The target is the polyketide-8 synthase acyl carrier protein from Actinomycetes: MTTGHEDGGIDAGIRDEIRRIVADIVEVDVEEIGWNSHFWDELKADSLQGIEILSALERRFRITIEQSALAVMHDVQNTYEVVVAALAAARAGAR

The starting binder is a 120-residue nanobody: QVQLQESGGGLVQAGGSLRLSCAASGSISSFVIMGWYRQAPGKQRELVAHSFRRGLTIYADSVKGRFTISRDNAKNTVYLQMNSLKPEDTAVYYCNAARLRSGEELEDYWGQGTQVTVSS

The predicted pose of the binder on its target:
């Protein structure tokens, strides 16, 4: 059961946060980014912007993302899964 | 809730192979990520491999081409096939599973670990 996250005026989900970060770095309107919009092929992000997205995600979520994850971070849905994995790893390490 | 149990570790000579299994006490189809980490004495836990629900896989550079992760949803089990083992692969290997529930609440589970020792 959700608690407070889906009520009106609640926090945007992690997917929405990823979308906003990508939009800012790639310099497109957030409305142009769907869950399956391809960052490289459709949004034309380059390799430097990919590194910037990774770094911004690390700062926003206080996580470490393996550089090898860039190979799979090609849309919001895949990036979400990478973020979930990194959040789990960070929780284990903080103990 | 969900319990993860690793098995398949042991002692093996360099160049040998092992297959690790991670059996879950419940369905694994809802987990966004399942994977393997390892920790050698005196070192930080490091990623070995991730299996994503969407079918993608990620490997640490040190194991690419030698290790293969796979899922069997029917058996609620994740495997790590480890080939061409090196002494540097000696570590305790941990299975991990994670998902976000409604409301963005992280659920993560870890096994208790299985020892892999590679003799030279």
């Amino acid at each position: 059961m959700t608690t407070g996250h889906e009520d009106g005026g609640i926090d945007a989900g992690i997917r929405d946060e990823i979308r906003r970060i990508v939009a800012d770095i790639v310099e497109v309107d957030v409305e142009e980014i769907g869950w399956n919009s391809h960052f490289w092929d459709e949004l034309k992000a380059d390799s430097l912007q990919g590194i910037e997205i990774l770094s911004a995600l690390e700062r926003r979520f206080r996580i470490t993302i393996e550089q090898s994850a860039l190979a799979v971070m090609h849309d919001v849905q895949n990036t979400y899964e990478v973020v979930v994995a990194a959040l789990a790893a960070a929780r284990a390490g903080a103990r | 809730q969900v319990q993860l149990q690793e098995s398949g570790g042991g002692l093996v000579q360099a160049g040998g192979s092992l297959r690790l299994s991670c059996a879950a006490s419940g369905s694994i189809s809802s987990f966004v990520i399942m994977g393997w980490y390892r920790q050698a004495p005196g070192k930080q836990r490091e990623l070995v491999a991730h299996s994503f629900r969407r079918g993608l896989t990620i490997y640490a550079d040190s194991v690419k081409g030698r290790f293969t992760i796979s899922r069997d949803n029917a058996k609620n089990t994740v495997y790590l096939q480890m080939n061409s083992l090196k002494p540097e692969d000696t570590a305790v290997y941990y299975c991990n599973a994670a998902r976000l529930r409604s409301g963005e609440e992280l659920e993560d589970y870890w096994g208790q670990g299985t020892q892999v020792t590679v003799s030279s």

The site lies mainly on the target's C-terminal helix and tail, with neighbouring residues from other helices and loops. Numbering runs sequentially along each chain rather than following an antibody scheme. Every structure and outcome here is computed, and none is measured.

The first candidate carries p.Met34Val + p.Arg53Ser, in CDR1 and CDR2. The starting nanobody cannot be placed reliably on the target, so neither old residue has known partners. Predicted affinity increases, and both replacements are kept. Ser53 hydrogen-bonds to target Glu81, while Val34 has no consistent contact. The hydrogen bond may help anchor CDR2, but the two effects cannot be separated.

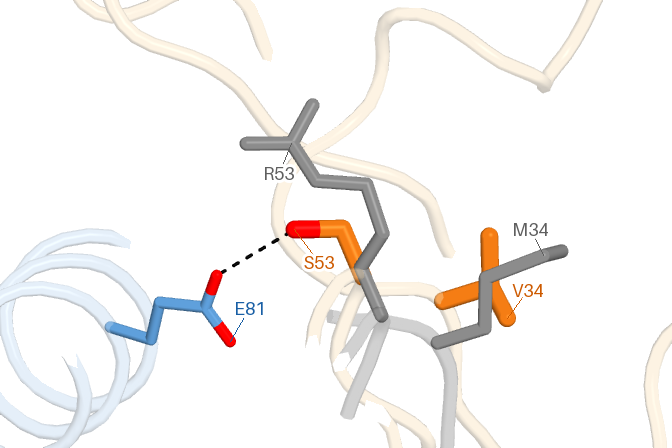
p.Met34Val + p.Arg53Ser with target Glu81, showing old side chains in gray, new ones in orange and target residues in blue. In every panel, a dashed line is a polar contact in that particular model; the discussion ignores those that don't recur across predictions.

In CDR3, p.Leu100Ile changes a leucine that rests against target Tyr80. Predicted binding is about the same, and Leu100 stays. Isoleucine meets the same ring, which suggests that either hydrophobic shape serves.

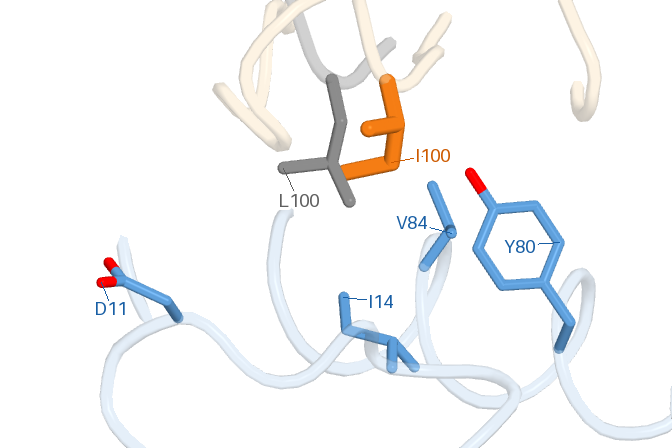
p.Leu100Ile with target Asp11, Ile14, Tyr80 and Val84.

Also in CDR3, p.Glu104Ala removes an acidic side chain with no regular partner on the target. The predicted effect is neutral, so it is not adopted. Alanine finds no partner either, and a new contact between binder Leu100 and target Ile14 brings no evident benefit.

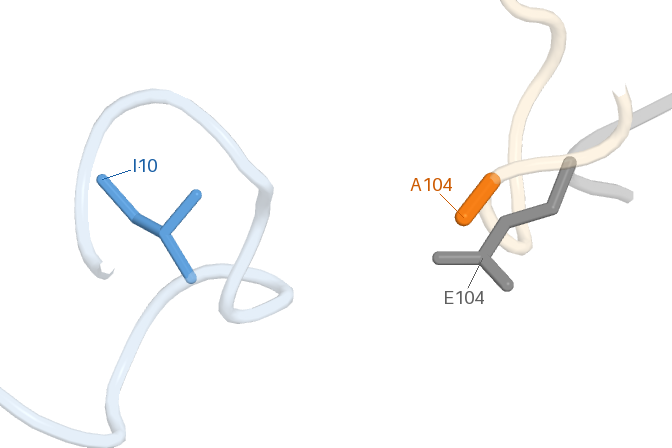
p.Glu104Ala with target Ile10.

The replacement p.Tyr59Trp enlarges a CDR2 residue that only grazes target Ser68. The modelled interface is no better or worse, and Tyr59 remains. Tryptophan makes no lasting contact, and nearby binder residues adjust theirs. This position is probably too peripheral for a larger ring to help.

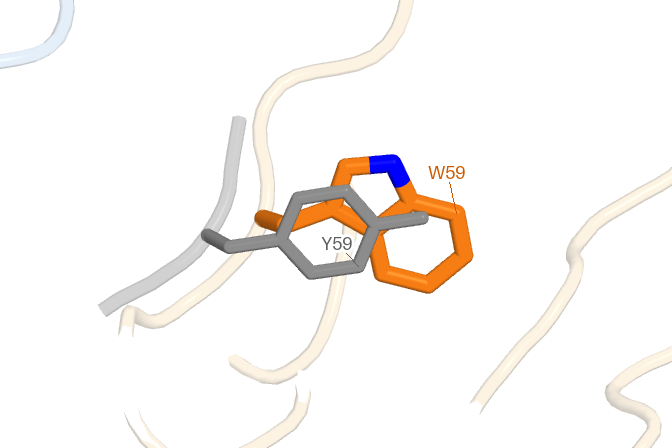
p.Tyr59Trp, with no target residue close enough to be drawn.

With p.Leu56Tyr, an aromatic ring replaces a CDR2 leucine lying against target Val72. Predicted affinity holds level, and the candidate is set aside. Tyrosine hydrogen-bonds to target His74 and sits against both His74 and Asn78. These contacts may merely compensate for leaving Val72.

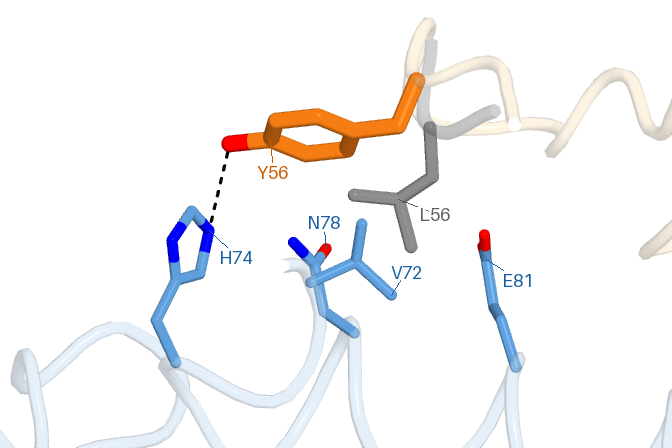
p.Leu56Tyr with target Val72, His74, Asn78 and Glu81.

The pair p.Ala98Val + p.Leu106Arg alters CDR3. Ala98 just brushes target Ala88, while Leu106 lies against target Leu87 and Arg91 and makes a backbone hydrogen bond to Arg91. This candidate is a far poorer predicted binder and is dropped. It has no reliable pose, so any explanation is tentative. Arginine would bring positive charge near Arg91, and valine might crowd the helix; either could be responsible.

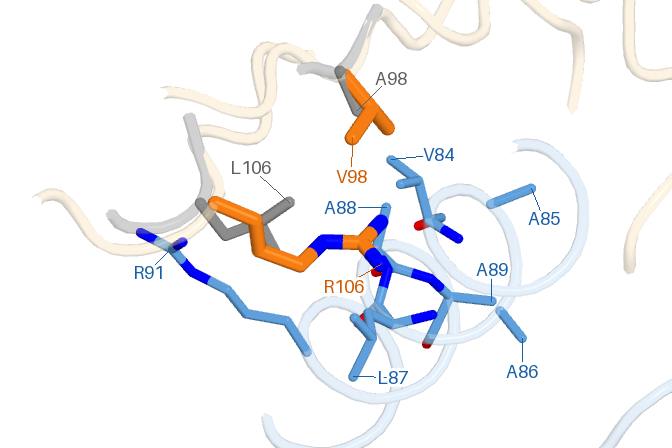
p.Ala98Val + p.Leu106Arg laid onto the earlier design's pose, with target Val84 through Ala89 and Arg91.

Back in CDR2, p.Leu56Gly removes the side chain that meets target Val72. The candidate is predicted to bind better and becomes the best design so far. Glycine hardly reaches Val72, so contacts do not explain the gain. Since bulky tyrosine is tolerated here, glycine's backbone freedom is a more plausible cause than simple relief of crowding.

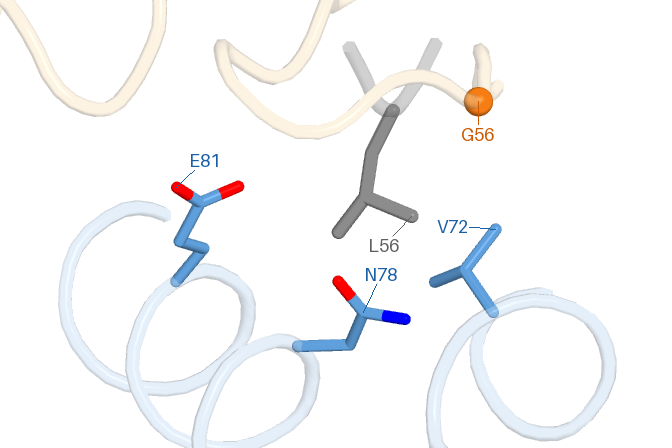
p.Leu56Gly with target Val72, Asn78 and Glu81.

In CDR1, p.Ile33Val trims one carbon from a residue seated on target Ala85. The modelled interface improves greatly, and the replacement is carried forward. Valine still covers Ala85, and the binder's framework now reaches the target's tail: Tyr37 and Arg45 contact Ala94, and Gln44 hydrogen-bonds to the Gly93 backbone. Binder Arg54 gives up its salt bridge to Asp75 and its hydrogen bond to Asn78. The shorter side chain may let the nanobody settle more snugly along the helix.

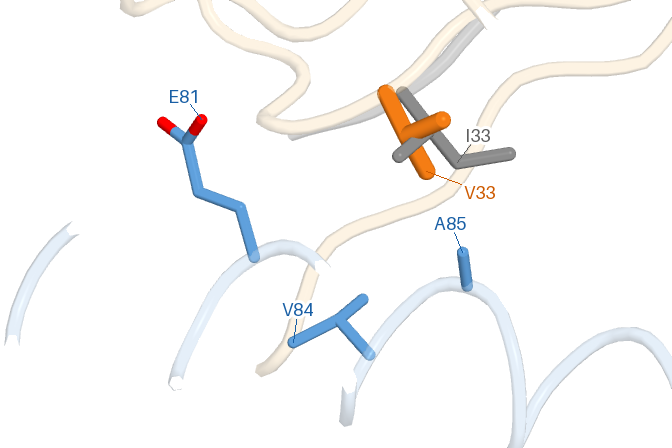
p.Ile33Val with target Glu81, Val84 and Ala85.

The replacement p.Arg54Ser shortens a CDR2 arginine that hydrogen-bonds to target Asn36, lies along Gln77, Asn78 and Glu81, and makes a backbone hydrogen bond to Glu81. Predicted affinity decreases, so Arg54 stays. Serine keeps the backbone bond and forms hydrogen bonds with Asn78 and Glu81, but lacks arginine's reach and packing surface. Binder Phe52 also loses Val72 and Ala85, and Gln44 loses its bond to Gly93. The long side chain probably helps steady the whole pose.

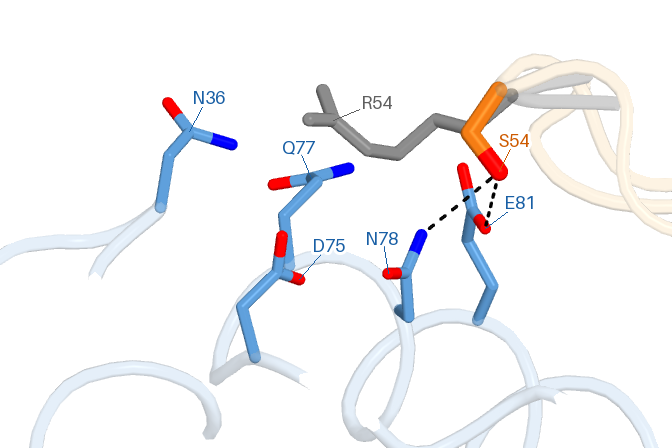
p.Arg54Ser with target Asn36, Asp75, Gln77, Asn78 and Glu81.

In p.Leu106Pro, the outgoing leucine covers target Leu87, Ala88 and Arg91, with its backbone bonded to Arg91. The predicted effect is negative, and the candidate is discarded. Proline touches the same residues but loses the hydrogen bond, perhaps because its ring constrains the backbone. Binder Tyr37 and Gln44 lose contacts with the tail, and a new salt bridge from binder Glu105 to Arg91 apparently does not compensate.

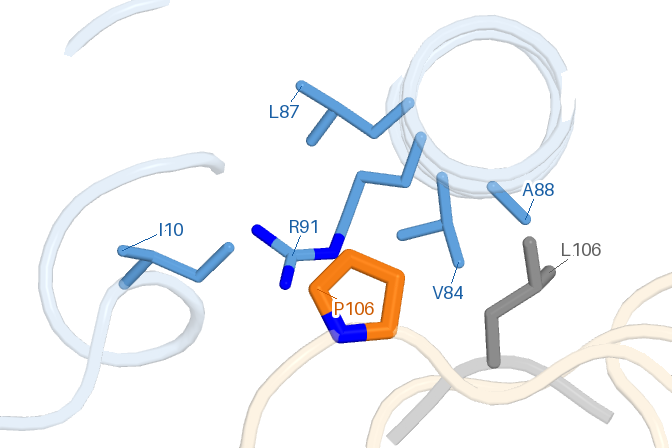
p.Leu106Pro with target Ile10, Val84, Leu87, Ala88 and Arg91.

In CDR2, p.Phe52Gln puts an amide in place of a ring nestled among target Val72, Glu81, Val82 and Ala85. The modelled interface deteriorates sharply, so Phe52 is retained. Glutamine reaches only Glu81, and the framework contacts around the tail rearrange. A flexible polar side chain is probably a poor cover for this largely hydrophobic patch.

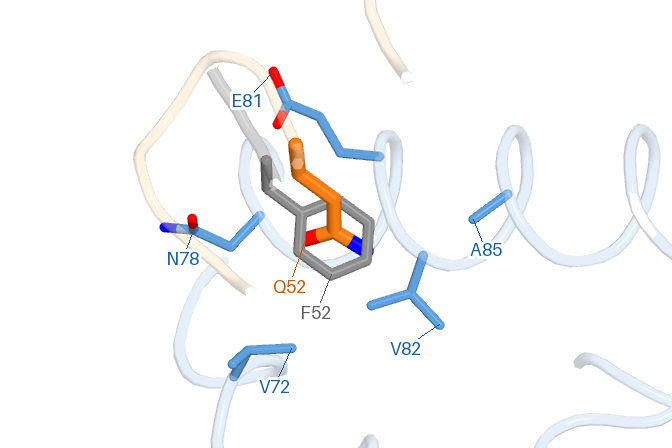
p.Phe52Gln with target Val72, Asn78, Glu81, Val82 and Ala85.

The combination p.Val32Thr + p.Glu104Leu spans CDR1 and CDR3. Val32 touches target Glu81 and Val84, and Glu104 now sits near the like-charged target Glu17. Predicted affinity is essentially unchanged, and neither replacement is kept. Threonine adds a contact with Tyr80, while leucine removes the charge pairing and meets Ile14 and Phe61. Any benefit may be offset by the framework's loss of contacts with Ala94 and Arg95.

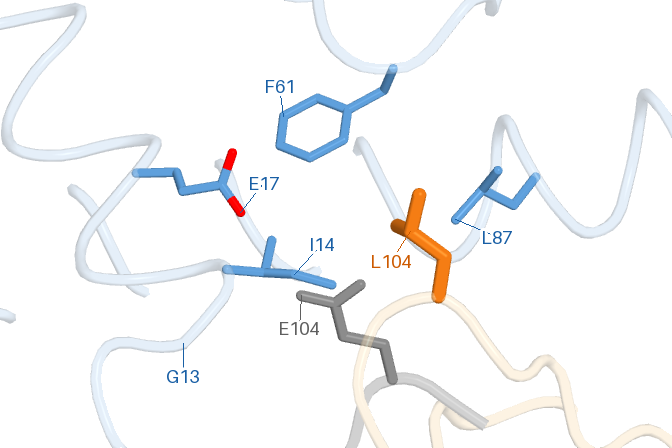
p.Glu104Leu with target Gly13, Ile14, Glu17, Phe61 and Leu87.

In p.Arg54Ser + p.Glu104Leu, the binder gives up both the arginine spanning target Asn36, Gln77, Asn78 and Glu81 and the glutamate near Glu17. It is predicted to bind worse than the best design so far and is not pursued. Ser54 again bonds to Asn78 and Glu81, and Leu104 again meets Ile14 and Phe61. Serine alone gives a similar result, so it is the likely cause, and leucine does not rescue it.

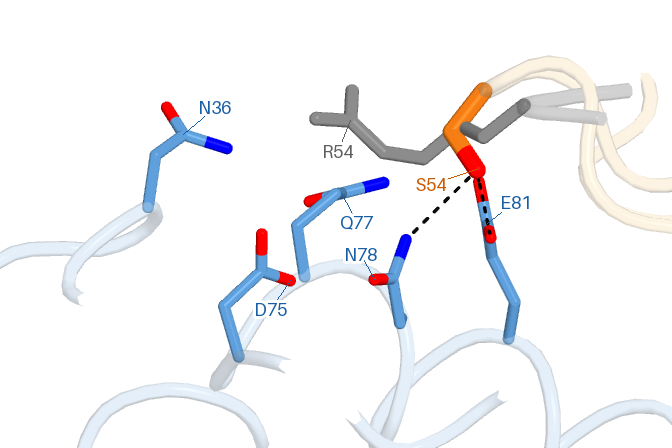
p.Arg54Ser with target Asn36, Asp75, Gln77, Asn78 and Glu81.

On its own, p.Val32Thr introduces a hydroxyl where valine touches target Glu81 and Val84. There is no appreciable predicted effect, and Val32 stays. Threonine keeps both contacts and adds Tyr80, while binder Arg54 gains a salt bridge to Asp75 and Phe52 slips off Val72. The similar branched shapes probably make the two residues interchangeable.

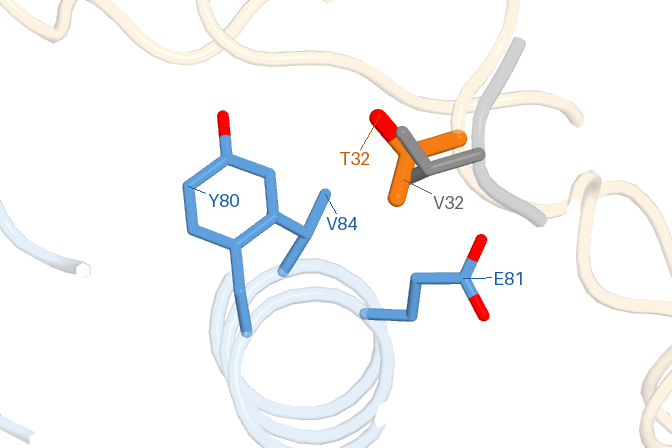
p.Val32Thr with target Tyr80, Glu81 and Val84.

With p.Leu106Phe, a ring replaces the leucine that lies over target Leu87, Ala88 and Arg91 and bonds to Arg91 through its backbone. The result is a poorer predicted binder, and Leu106 is retained. Phenylalanine trades Ala88 for Val84 and, like proline, loses the hydrogen bond and the tail contacts of binder Tyr37 and Gln44. Leucine's particular shape seems to matter more than hydrophobicity alone.

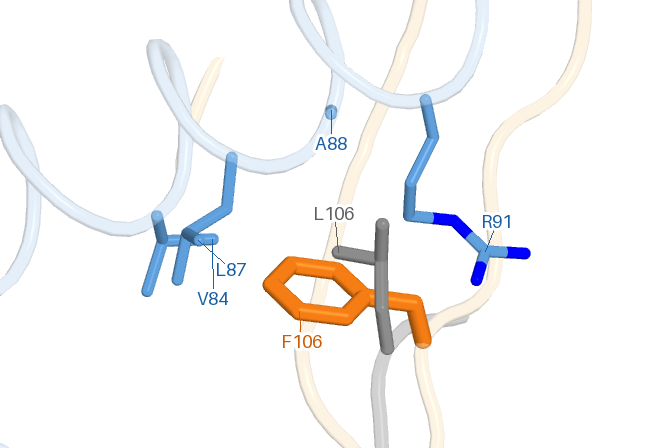
p.Leu106Phe with target Val84, Leu87, Ala88 and Arg91.

The replacement p.Glu104Tyr exchanges the glutamate near target Glu17 for an uncharged ring. Predicted binding stays comparable, so it is not taken up. Tyrosine contacts target His5 and Gly13 and hydrogen-bonds to the Gly13 backbone. Given the results with alanine and leucine, this position appears to contribute little.

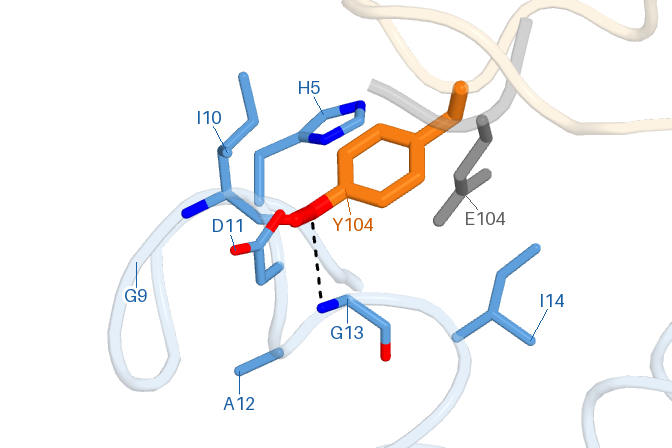
p.Glu104Tyr with target His5 and Gly9 through Ile14.

The best design overall carries p.Ile33Val + p.Met34Val + p.Arg53Ser + p.Leu56Gly. It has a confidently modelled interface and is predicted to bind far better than the starting nanobody.

Its sequence is: QVQLQESGGGLVQAGGSLRLSCAASGSISSFVVVGWYRQAPGKQRELVAHSFSRGGTIYADSVKGRFTISRDNAKNTVYLQMNSLKPEDTAVYYCNAARLRSGEELEDYWGQGTQVTVSS

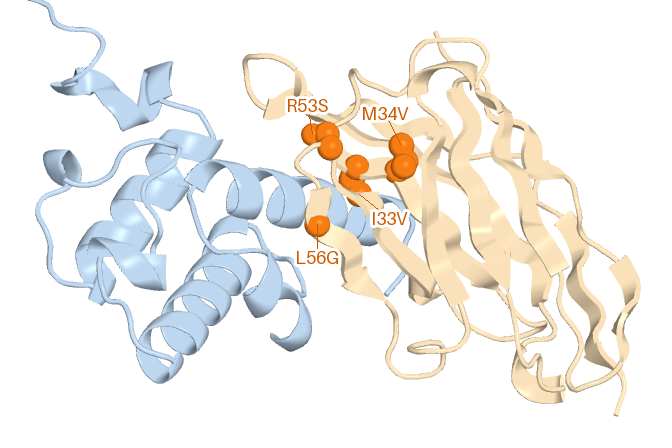
The whole final complex, with the target in pale blue, the binder in pale orange and side chains that differ from the start as orange spheres.

For this target, the predictions favor a binder that lies closely along the C-terminal helix. Binder Phe52 supplies a hydrophobic ring for the patch around target Val72, Val82 and Ala85, with compact Val33 also over Ala85. Long Arg54 spans the polar region from target Asn36 to Glu81. Ser53 bonds to Glu81, though it is tested only alongside Val34, and glycine is preferred at binder position 56. Further along, Leu106 fits against target Leu87, Ala88 and Arg91 while preserving a backbone hydrogen bond. Binder Asp108, which forms a salt bridge with Arg91, and framework residues Tyr37, Gln44, Arg45 and Trp110, around the helix end and tail, also take part but are never varied.

The predictions argue against glutamine at binder position 52, serine at 54, proline or phenylalanine at 106, and Val98 combined with Arg106. Positions 32, 59, 100 and 104 tolerate the replacements tried, and extra contacts at the edge of the site bring no predicted gain by themselves.